Q: The target is a FeoA family protein from Alphaproteobacteria: MTARICLGDTPCGFCGTIAAITVDGAHNGIPPAEIERRLLELGFVEGARVEVLHEGPVGKDPIAVRVDNATIALRRREAMSILVV

The starting nanobody is: QVQLVESVGGLVQPGDSLRLSCAASGPNVTILAMAWFRQVPGKEREFVSHIFLGSFTEYADSVEGRFTISRDSAKRTVYLQMNTLAPEDTAAYYCAANYPPDDLVIVKLEFNSWGQGTLVTVSS

Predicted complex (target, then binder):
């Protein structure tokens, strides 16, 4: 594990391991702490496996990802908060 | 609360096709996923297919290649085209829907509305 990238920059079919969650600003008026709380509750934690299953037709957005047996839809801008290896 | 109404099912012969529909009514909110489940009496309800984000589809192994899920977002309706039906497809078929929180930020795929079910019988 020598390089980390943002999940928001990954293509459909990517499989990786979550290295960190770093929320630097509000998203749609929702505070960073609440974004982080939602991600953690859904299993976006260090060491969890994640797979990008689907990209939307406009701007490859939103994406559908699998994490800890859950399927989650999020925009790539929220996925920039998720660092993966 | 979103209300789901399935079409009338039917009695068909092995090898026949049947198309189910499910129309959603109620609050004017975004529905991000719709799905079909089925239940044979005495068994647990099982997943058949879903369509998420308008175009992401998944199917149970037992129906992949034979069944096709599709959606008409203008009418808030999901369809299940069932081809090459076999007696093991006999079940009550249930429509399900997911509608997300109002802010649409980080949405988990889960089903929080269910139809009453419709019976499909494939003769043996």
């Amino acid at each position: 594990m020598t390089a980390r990238i943002c999940l928001g920059d990954t293509p459909c079919g990517f499989c990786g391991t979550i290295a960190a969650i770093t929320v630097d600003g509000a998203h749609n008026g929702i505070p960073p702490a609440e974004i982080e709380r939602r991600l953690l509750e859904l299993g976006f934690v260090e060491g969890a496996r994640v797979e990008v299953l689907h990209e939307g037709p406009v701007g490859k957005d939103p994406i559908a990802v699998r994490v800890d047996n859950a399927t989650i839809a999020l925009r790539r801008r929220e996925a920039m908060s998720i660092l993966v290896v | 609360q979103v209300q789901l109404v399935e079409s009338v099912g039917g009695l068909v012969q092995p090898g026949d096709s049947l198309r189910l529909s499910c129309a959603a009514s109620g609050p004017n909110v975004t529905i991000l996923a719709m799905a079909w489940f089925r239940q044979v009496p005495g068994k647990e309800r099982e997943f058949v297919s879903h369509i998420f984000l308008g175009s992401f589809t998944e199917y149970a192994d037992s129906v992949e290649g034979r069944f096709t899920i599709s959606r008409d977002s203008a009418k808030r309706t999901v369809y299940l085209q069932m081809n090459t039906l076999a007696p093991e497809d006999t079940a009550a078929y249930y429509c399900a829907a997911n509608y997300p929180p109002d802010d649409l930020v980080i949405v988990k795929l889960e089903f929080n509305s269910w139809g009453q079910g419709t019976l499909v019988t494939v003769s043996s």

A: All structures and effects on binding described here are computed predictions, not laboratory measurements.

Q: Numbering each chain sequentially, round one puts arginine in place of Lys108 and glutamate in place of Leu109 in the binder's CDR3. What happens?

A: Lys108 lies against the target's Leu42 and Ile72, while Leu109 packs on target Thr71 and shares a backbone hydrogen bond with it. The pair scores far below the starting design, our baseline. Those contacts survive, but the pose shifts and CDR2 loses its hydrogen bond to target His54. Neither mutation can be blamed individually.

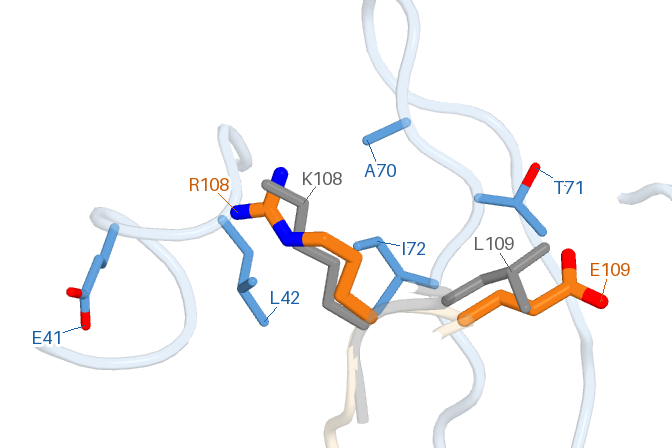
Arginine in place of Lys108 and glutamate in place of Leu109 near target Leu42, Thr71 and Ile72, with old side chains gray, new ones orange and target residues blue. Throughout, dashed lines are the polar contacts of just the one model drawn; the discussion ignores those that don't recur across predictions.

Q: What about threonine in place of Phe56 in CDR2, with tyrosine in place of Asp103 in CDR3?

A: Phe56 rests on the target's Leu53, His54 and Ala64; Asp103 touches its Ile30 and forms a salt bridge with its Arg38. Predicted affinity is much lower. No reliable pose emerges, perhaps because a ring and a charge pair disappear together.

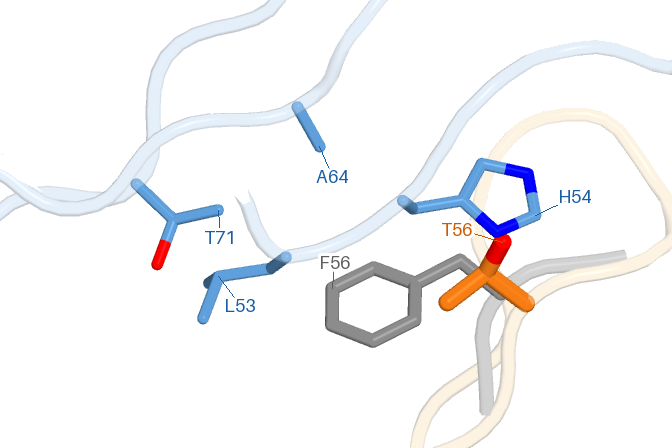
Threonine in place of Phe56, laid onto the earlier pose beside target Leu53, His54 and Ala64.

Q: And leucine in place of both Phe52 and Ile106?

A: Phe52 covers target Ala64, Thr71 and Ala73, and Ile106 meets target Ile35, Leu39 and Glu78. The combination is predicted to strengthen binding and becomes the baseline. In a shifted pose, Leu52 only grazes target His54, while Leu106 settles among target Arg38, Leu39, Leu42 and Leu74. The binder's Asp102 gains a salt bridge to that arginine. Leucine may fit this largely hydrophobic pocket better, though the two mutations share the credit.

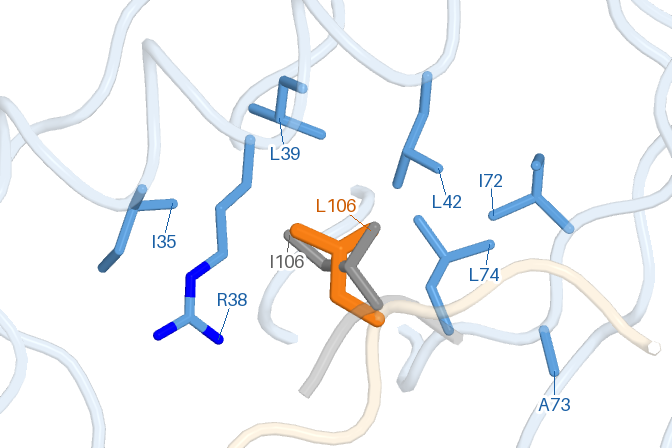
Leucine in place of Ile106 among target Arg38, Leu39, Leu42 and Leu74.

Q: How does leucine in place of Phe56 fare with phenylalanine in place of Leu106?

A: Phe56 now leans on target His54, and Leu106 fills the pocket just described. This is computed to be strongly unfavorable. Leu56 keeps that histidine contact and adds a hydrogen bond involving backbone. Phe106 reaches target Ile35 and Glu78, but both it and the binder's Lys108 lose target Leu42. The ring may be too bulky.

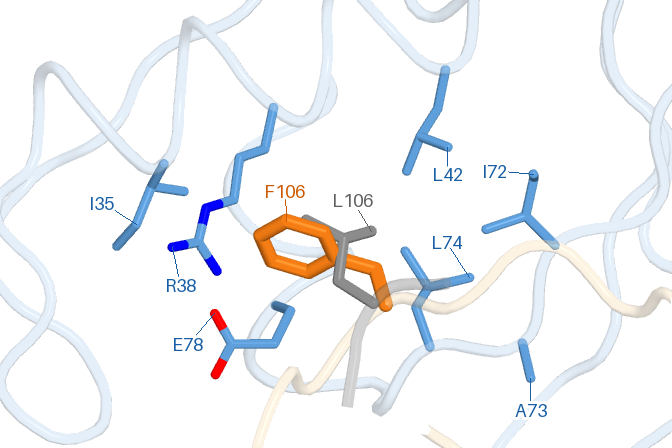
Phenylalanine in place of Leu106 near target Ile35, Leu42, Leu74 and Glu78.

Q: Suppose phenylalanine in place of Leu106 comes with threonine in place of Phe56 instead?

A: The same histidine and pocket contacts are at stake. The design scores far below the baseline, with no dependable pose. Phe106 is a common suspect in these two rounds, but never appears alone.

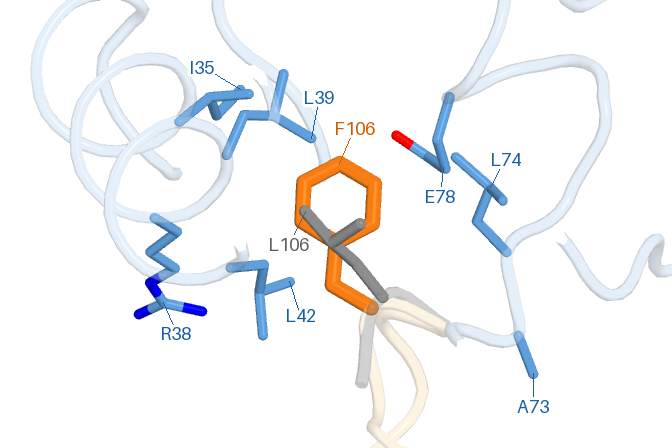
Phenylalanine in place of Leu106 beside target Arg38, Leu39, Leu42 and Leu74.

Q: What does isoleucine in place of Leu109 do by itself?

A: Leu109 holds its backbone bond to target Thr71 and packs on that residue and Ala73. Predicted affinity is lower. Isoleucine retains all this and adds target Ile72, yet the binder's Lys108 slips off target Leu42. Branching close to the backbone may disturb the neighboring residue.

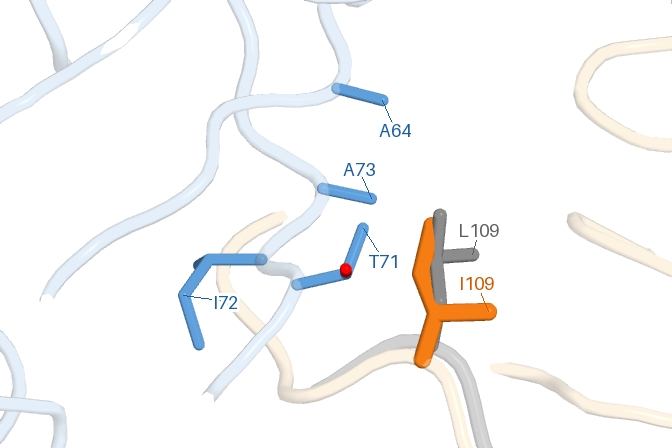
Isoleucine in place of Leu109 beside target Thr71, Ile72 and Ala73.

Q: And phenylalanine in place of Leu104, also in CDR3?

A: Leu104 touches the target's Ile30, Arg38 and Glu78. The mutation is computed to be favorable and joins the baseline. Phe104 keeps Ile30 and Glu78 while trading Arg38 for His27 and Ile35. Its flat ring probably covers this patch between the target's loop and helices more fully.

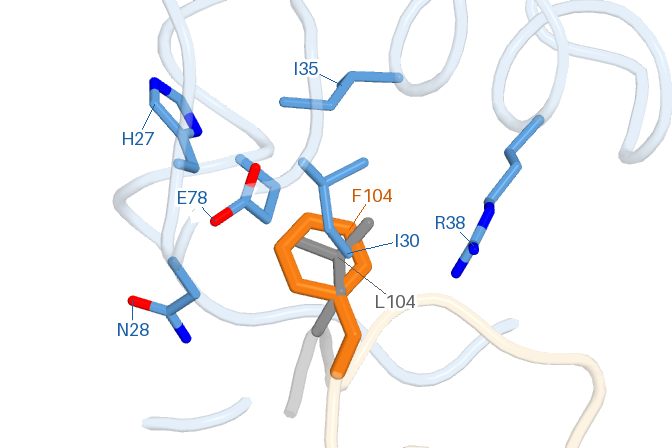
Phenylalanine in place of Leu104 among target His27, Ile30, Ile35 and Glu78.

Q: What comes of phenylalanine in place of Leu53 and leucine in place of Phe56?

A: In CDR2, Leu53 contacts the target's strand residues His54, Glu55, Pro62, Ile63 and Ala64, while Phe56 touches His54. The pair scores above the baseline and replaces it. Phe53 extends the coverage to target Gly56 and Ala73, and the binder's Leu52 and Leu56 both pack on target His54. Small target residues plausibly leave room for a ring, although its contribution is not isolated. Leu56 is evidently tolerated, adding to the suspicion of Phe106 earlier.

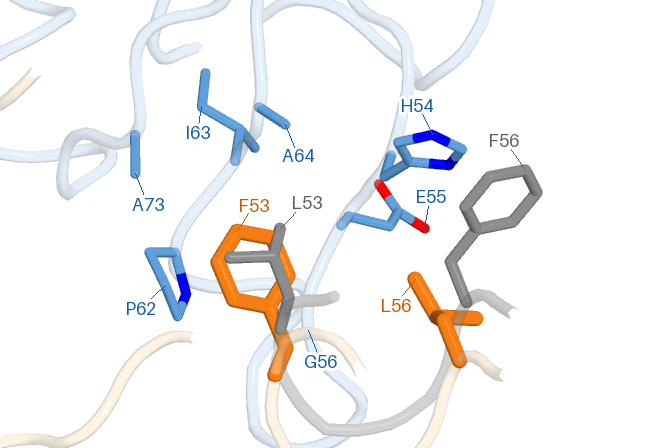
Phenylalanine in place of Leu53 and leucine in place of Phe56 near target His54, Gly56, Pro62 and Ala73.

Q: How about tryptophan in place of Thr30 in CDR1 and methionine in place of Ser55 in CDR2?

A: Thr30 just brushes target Arg75, as Ser55 does target Pro57. The mutations are predicted to weaken binding. Trp30 packs on target Pro62 and Arg75, and Met55 on target Pro57, so the added contacts leave the decline unexplained.

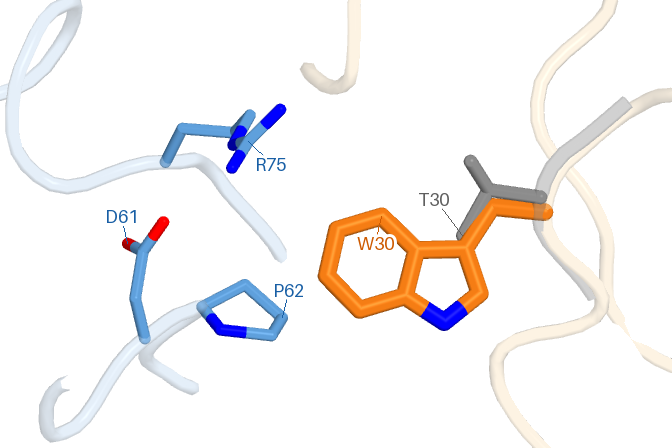
Tryptophan in place of Thr30 near target Pro62 and Arg75.

Q: What about tyrosine in place of Lys108?

A: Lys108 lies along target Leu42 and Ile72. Predicted affinity is far lower, and the binder finds no convincing pose. A rigid ring may not fit where a slender, flexible, positively charged chain does.

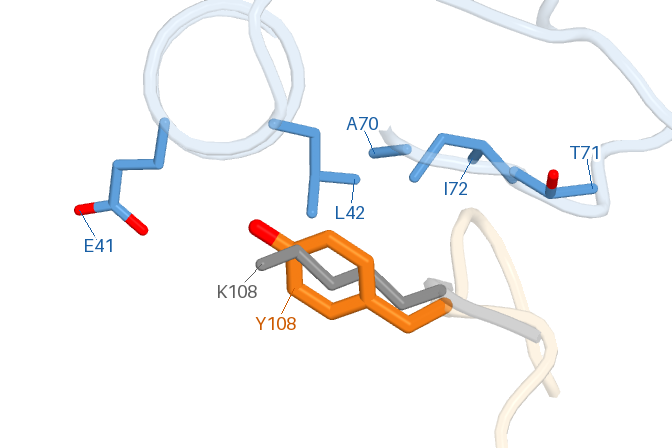
Tyrosine in place of Lys108 near target Glu41, Leu42 and Ile72.

Q: And isoleucine in place of both Phe53 and Leu109?

A: Phe53 spans the target's strands, and Leu109 sits on target Thr71 and Ala73. The result scores well below the baseline. Ile53 retains only target Pro62, Ile63 and Ala64. Ile109 keeps its contacts, but the binder's Lys108 again leaves target Leu42. Reduced strand coverage probably compounds the cost already seen for Ile109.

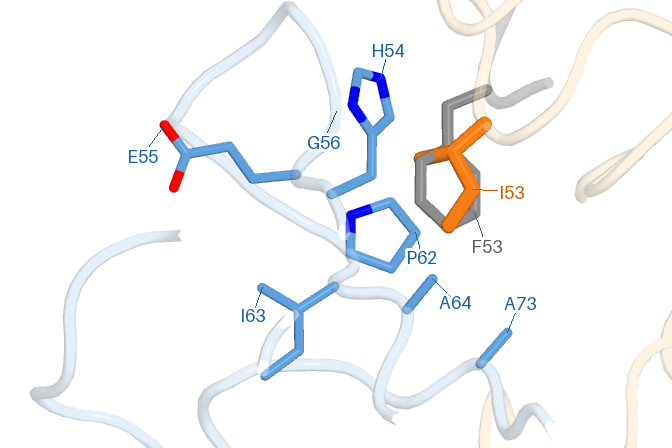
Isoleucine in place of Phe53 near target His54, Pro62, Ile63 and Ala64.

Q: What follows from tryptophan in place of Phe104 and tyrosine in place of Val107?

A: Phe104 packs on target His27, Ile30, Ile35 and Glu78; Val107 makes a backbone hydrogen bond with target Ala73. The pair is computed to be highly unfavorable. Tyr107 preserves that bond, but Trp104 merely skims target Glu78, and the binder's Val105 loses its backbone bond to target Arg75. Either larger ring could be dislodging the loop.

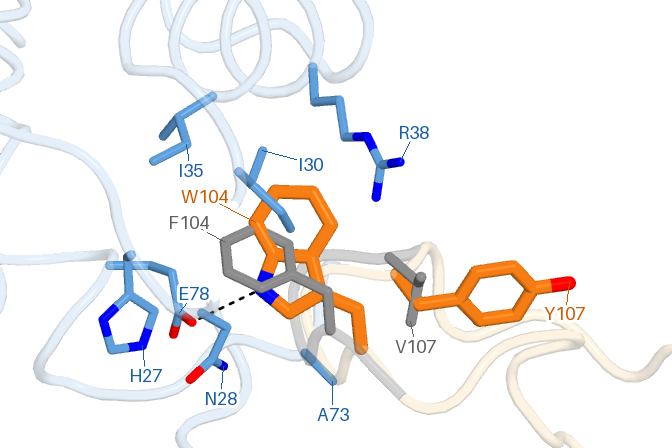
Tryptophan in place of Phe104 and tyrosine in place of Val107 near target Ile30, Ile35, Ala73 and Glu78.

Q: How does leucine in place of Phe53 do with threonine in place of Leu109?

A: Both old residues pack on the target's strands, each reaching its Ala73. Binding is predicted to weaken sharply, and the pose is unresolved. Earlier baselines held a pose with Leu53, which casts more suspicion on the smaller, more polar Thr109.

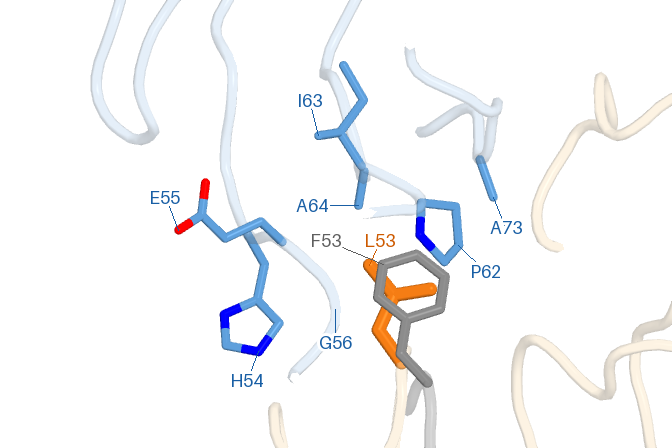
Leucine in place of Phe53 near target His54, Gly56, Pro62 and Ala64.

Q: And leucine in place of Val105?

A: Val105 packs on target Leu74 and Arg75, with a backbone bond to the latter. The mutation scores far below the baseline. Leucine adds target Pro62 and Ala73, but that bond is gone and the binder's Lys108 loses target Leu42. The longer side chain likely pushes the loop out of alignment.

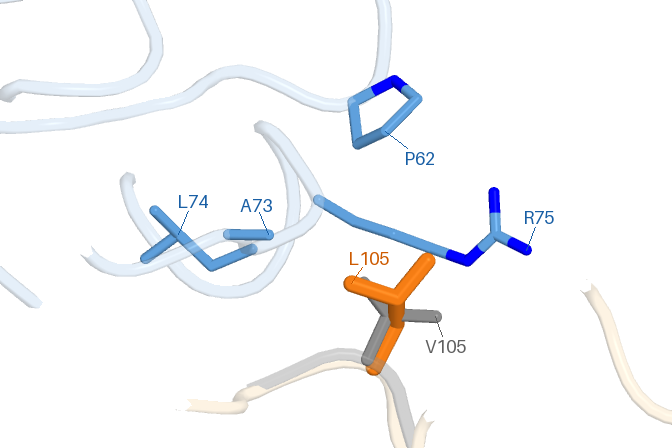
Leucine in place of Val105 among target Pro62, Ala73, Leu74 and Arg75.

Q: What does aspartate in place of Leu106 do?

A: Leu106 nestles among target Leu39, Leu42 and Leu74. Predicted affinity is drastically lower, with no trustworthy pose. Burying a charge among leucines would cost it its surrounding water, the likely problem.

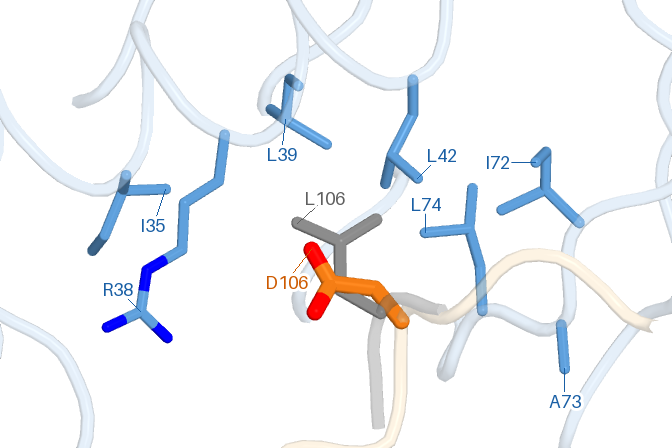
Aspartate in place of Leu106 near target Leu39, Leu42 and Leu74.

Q: What about glutamine in place of Asp102 and serine in place of Leu109?

A: Asp102 pairs with target Arg38, and Leu109 covers target Thr71 and Ala73. This is computed to be very unfavorable, and placement is uncertain. Lost charge pairing, lost hydrophobic packing or both could be responsible.

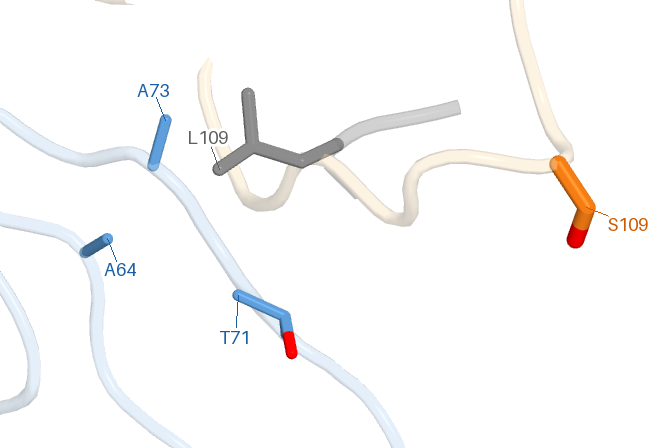
Serine in place of Leu109, laid onto the earlier pose beside target Ala64, Thr71 and Ala73.

Q: And isoleucine in place of Thr30 with glutamate in place of Leu109?

A: Thr30 hardly reaches target Arg75, whereas Leu109 sits directly on the target's strand. The design scores much below the baseline and has no settled pose. Glutamate, also present in round one, seems the likelier cause, being charged at a largely nonpolar site.

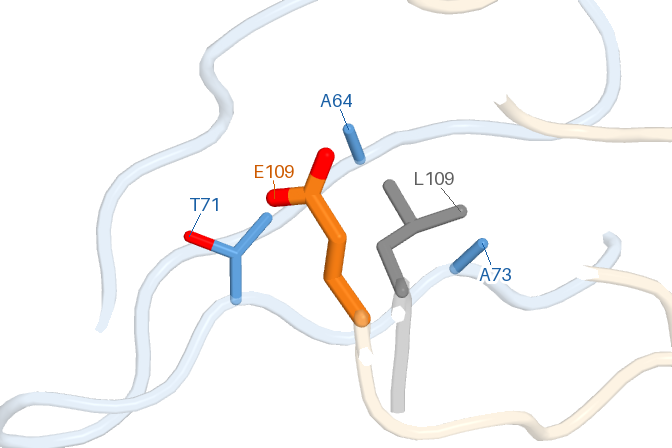
Glutamate in place of Leu109 near target Ala64, Thr71 and Ala73.

Q: What happens with alanine in place of both Phe104 and Leu106?

A: Phe104 covers the patch around target Ile30 and Ile35, and Leu106 occupies the target's leucine pocket. The pair is predicted to weaken binding greatly. Ala104 makes no lasting contact and Ala106 reaches only target Leu74. The binder also loses Asp102's salt bridge and Val105's backbone bond, suggesting that the larger side chains help position the loop.

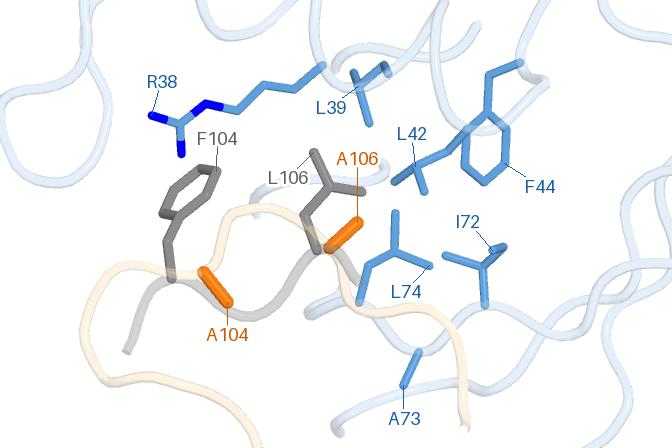
Alanine in place of Phe104 and Leu106 near target Arg38, Leu39, Leu42 and Leu74.

Q: And serine in place of Leu109 alone?

A: Leu109 still packs on target Thr71 and Ala73 and bonds to the threonine's backbone. Predicted affinity is far lower, with no credible pose. Serine offers the same backbone, so leucine's hydrophobic side chain appears essential. This mutation alone could explain the earlier result with Gln102.

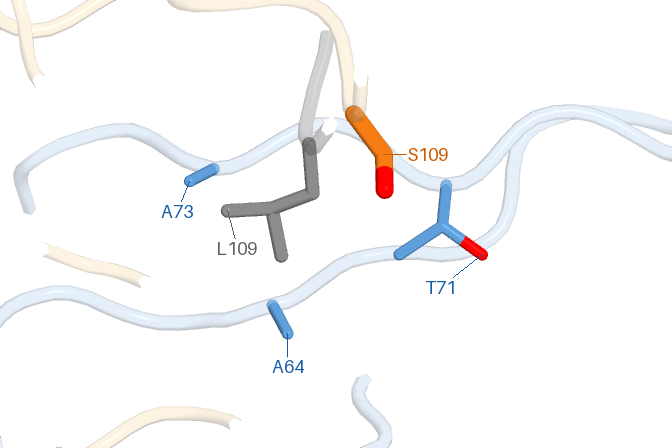
Serine in place of Leu109 beside target Ala64, Thr71 and Ala73.

Q: Which design comes out best?

A: The baseline from round eight, carrying Leu52, Phe53, Leu56, Phe104 and Leu106. It scores far above the start, and its interface is predicted with confidence.

Its sequence is: QVQLVESVGGLVQPGDSLRLSCAASGPNVTILAMAWFRQVPGKEREFVSHILFGSLTEYADSVEGRFTISRDSAKRTVYLQMNTLAPEDTAAYYCAANYPPDDFVLVKLEFNSWGQGTLVTVSS

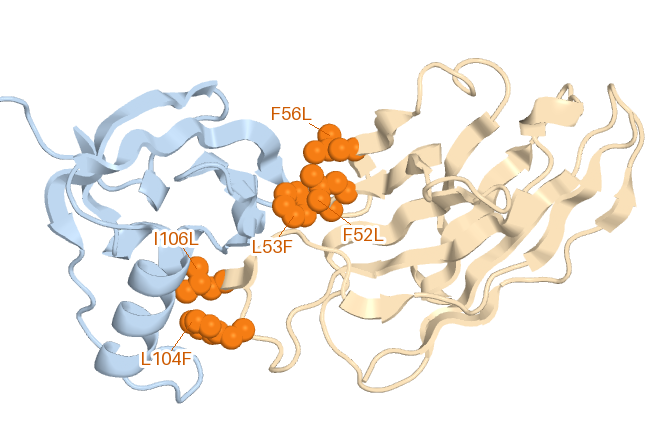
The final complex, with the target pale blue, the binder pale orange and side chains that differ from the start as orange spheres.

Q: What does this target want from a binder?

A: The predictions favor a CDR3 whose Val105, Val107 and Leu109 form backbone hydrogen bonds with target Arg75, Ala73 and Thr71. Around that frame, they favor phenylalanine at binder position 104 against target Ile30 and Ile35, leucine at 106 in the leucine pocket, and a slender lysine at 108 along target Leu42. The binder's Asp102 supplies a salt bridge to target Arg38, though its value is not isolated. In CDR2, the favored combination is an aromatic ring at 53 across the target's strands, with leucines at 52 and 56 against target His54.

They disfavor charge at binder position 106, extra bulk at 105, a ring at 108, and small polar or beta-branched replacements at 109. Evidence from paired mutations also cautions against phenylalanine at 106, tryptophan at 104 and glutamate at 109. Added contacts alone are a poor guide: several lower-scoring designs gain them while losing a backbone bond or the binder's Lys108 contact with target Leu42.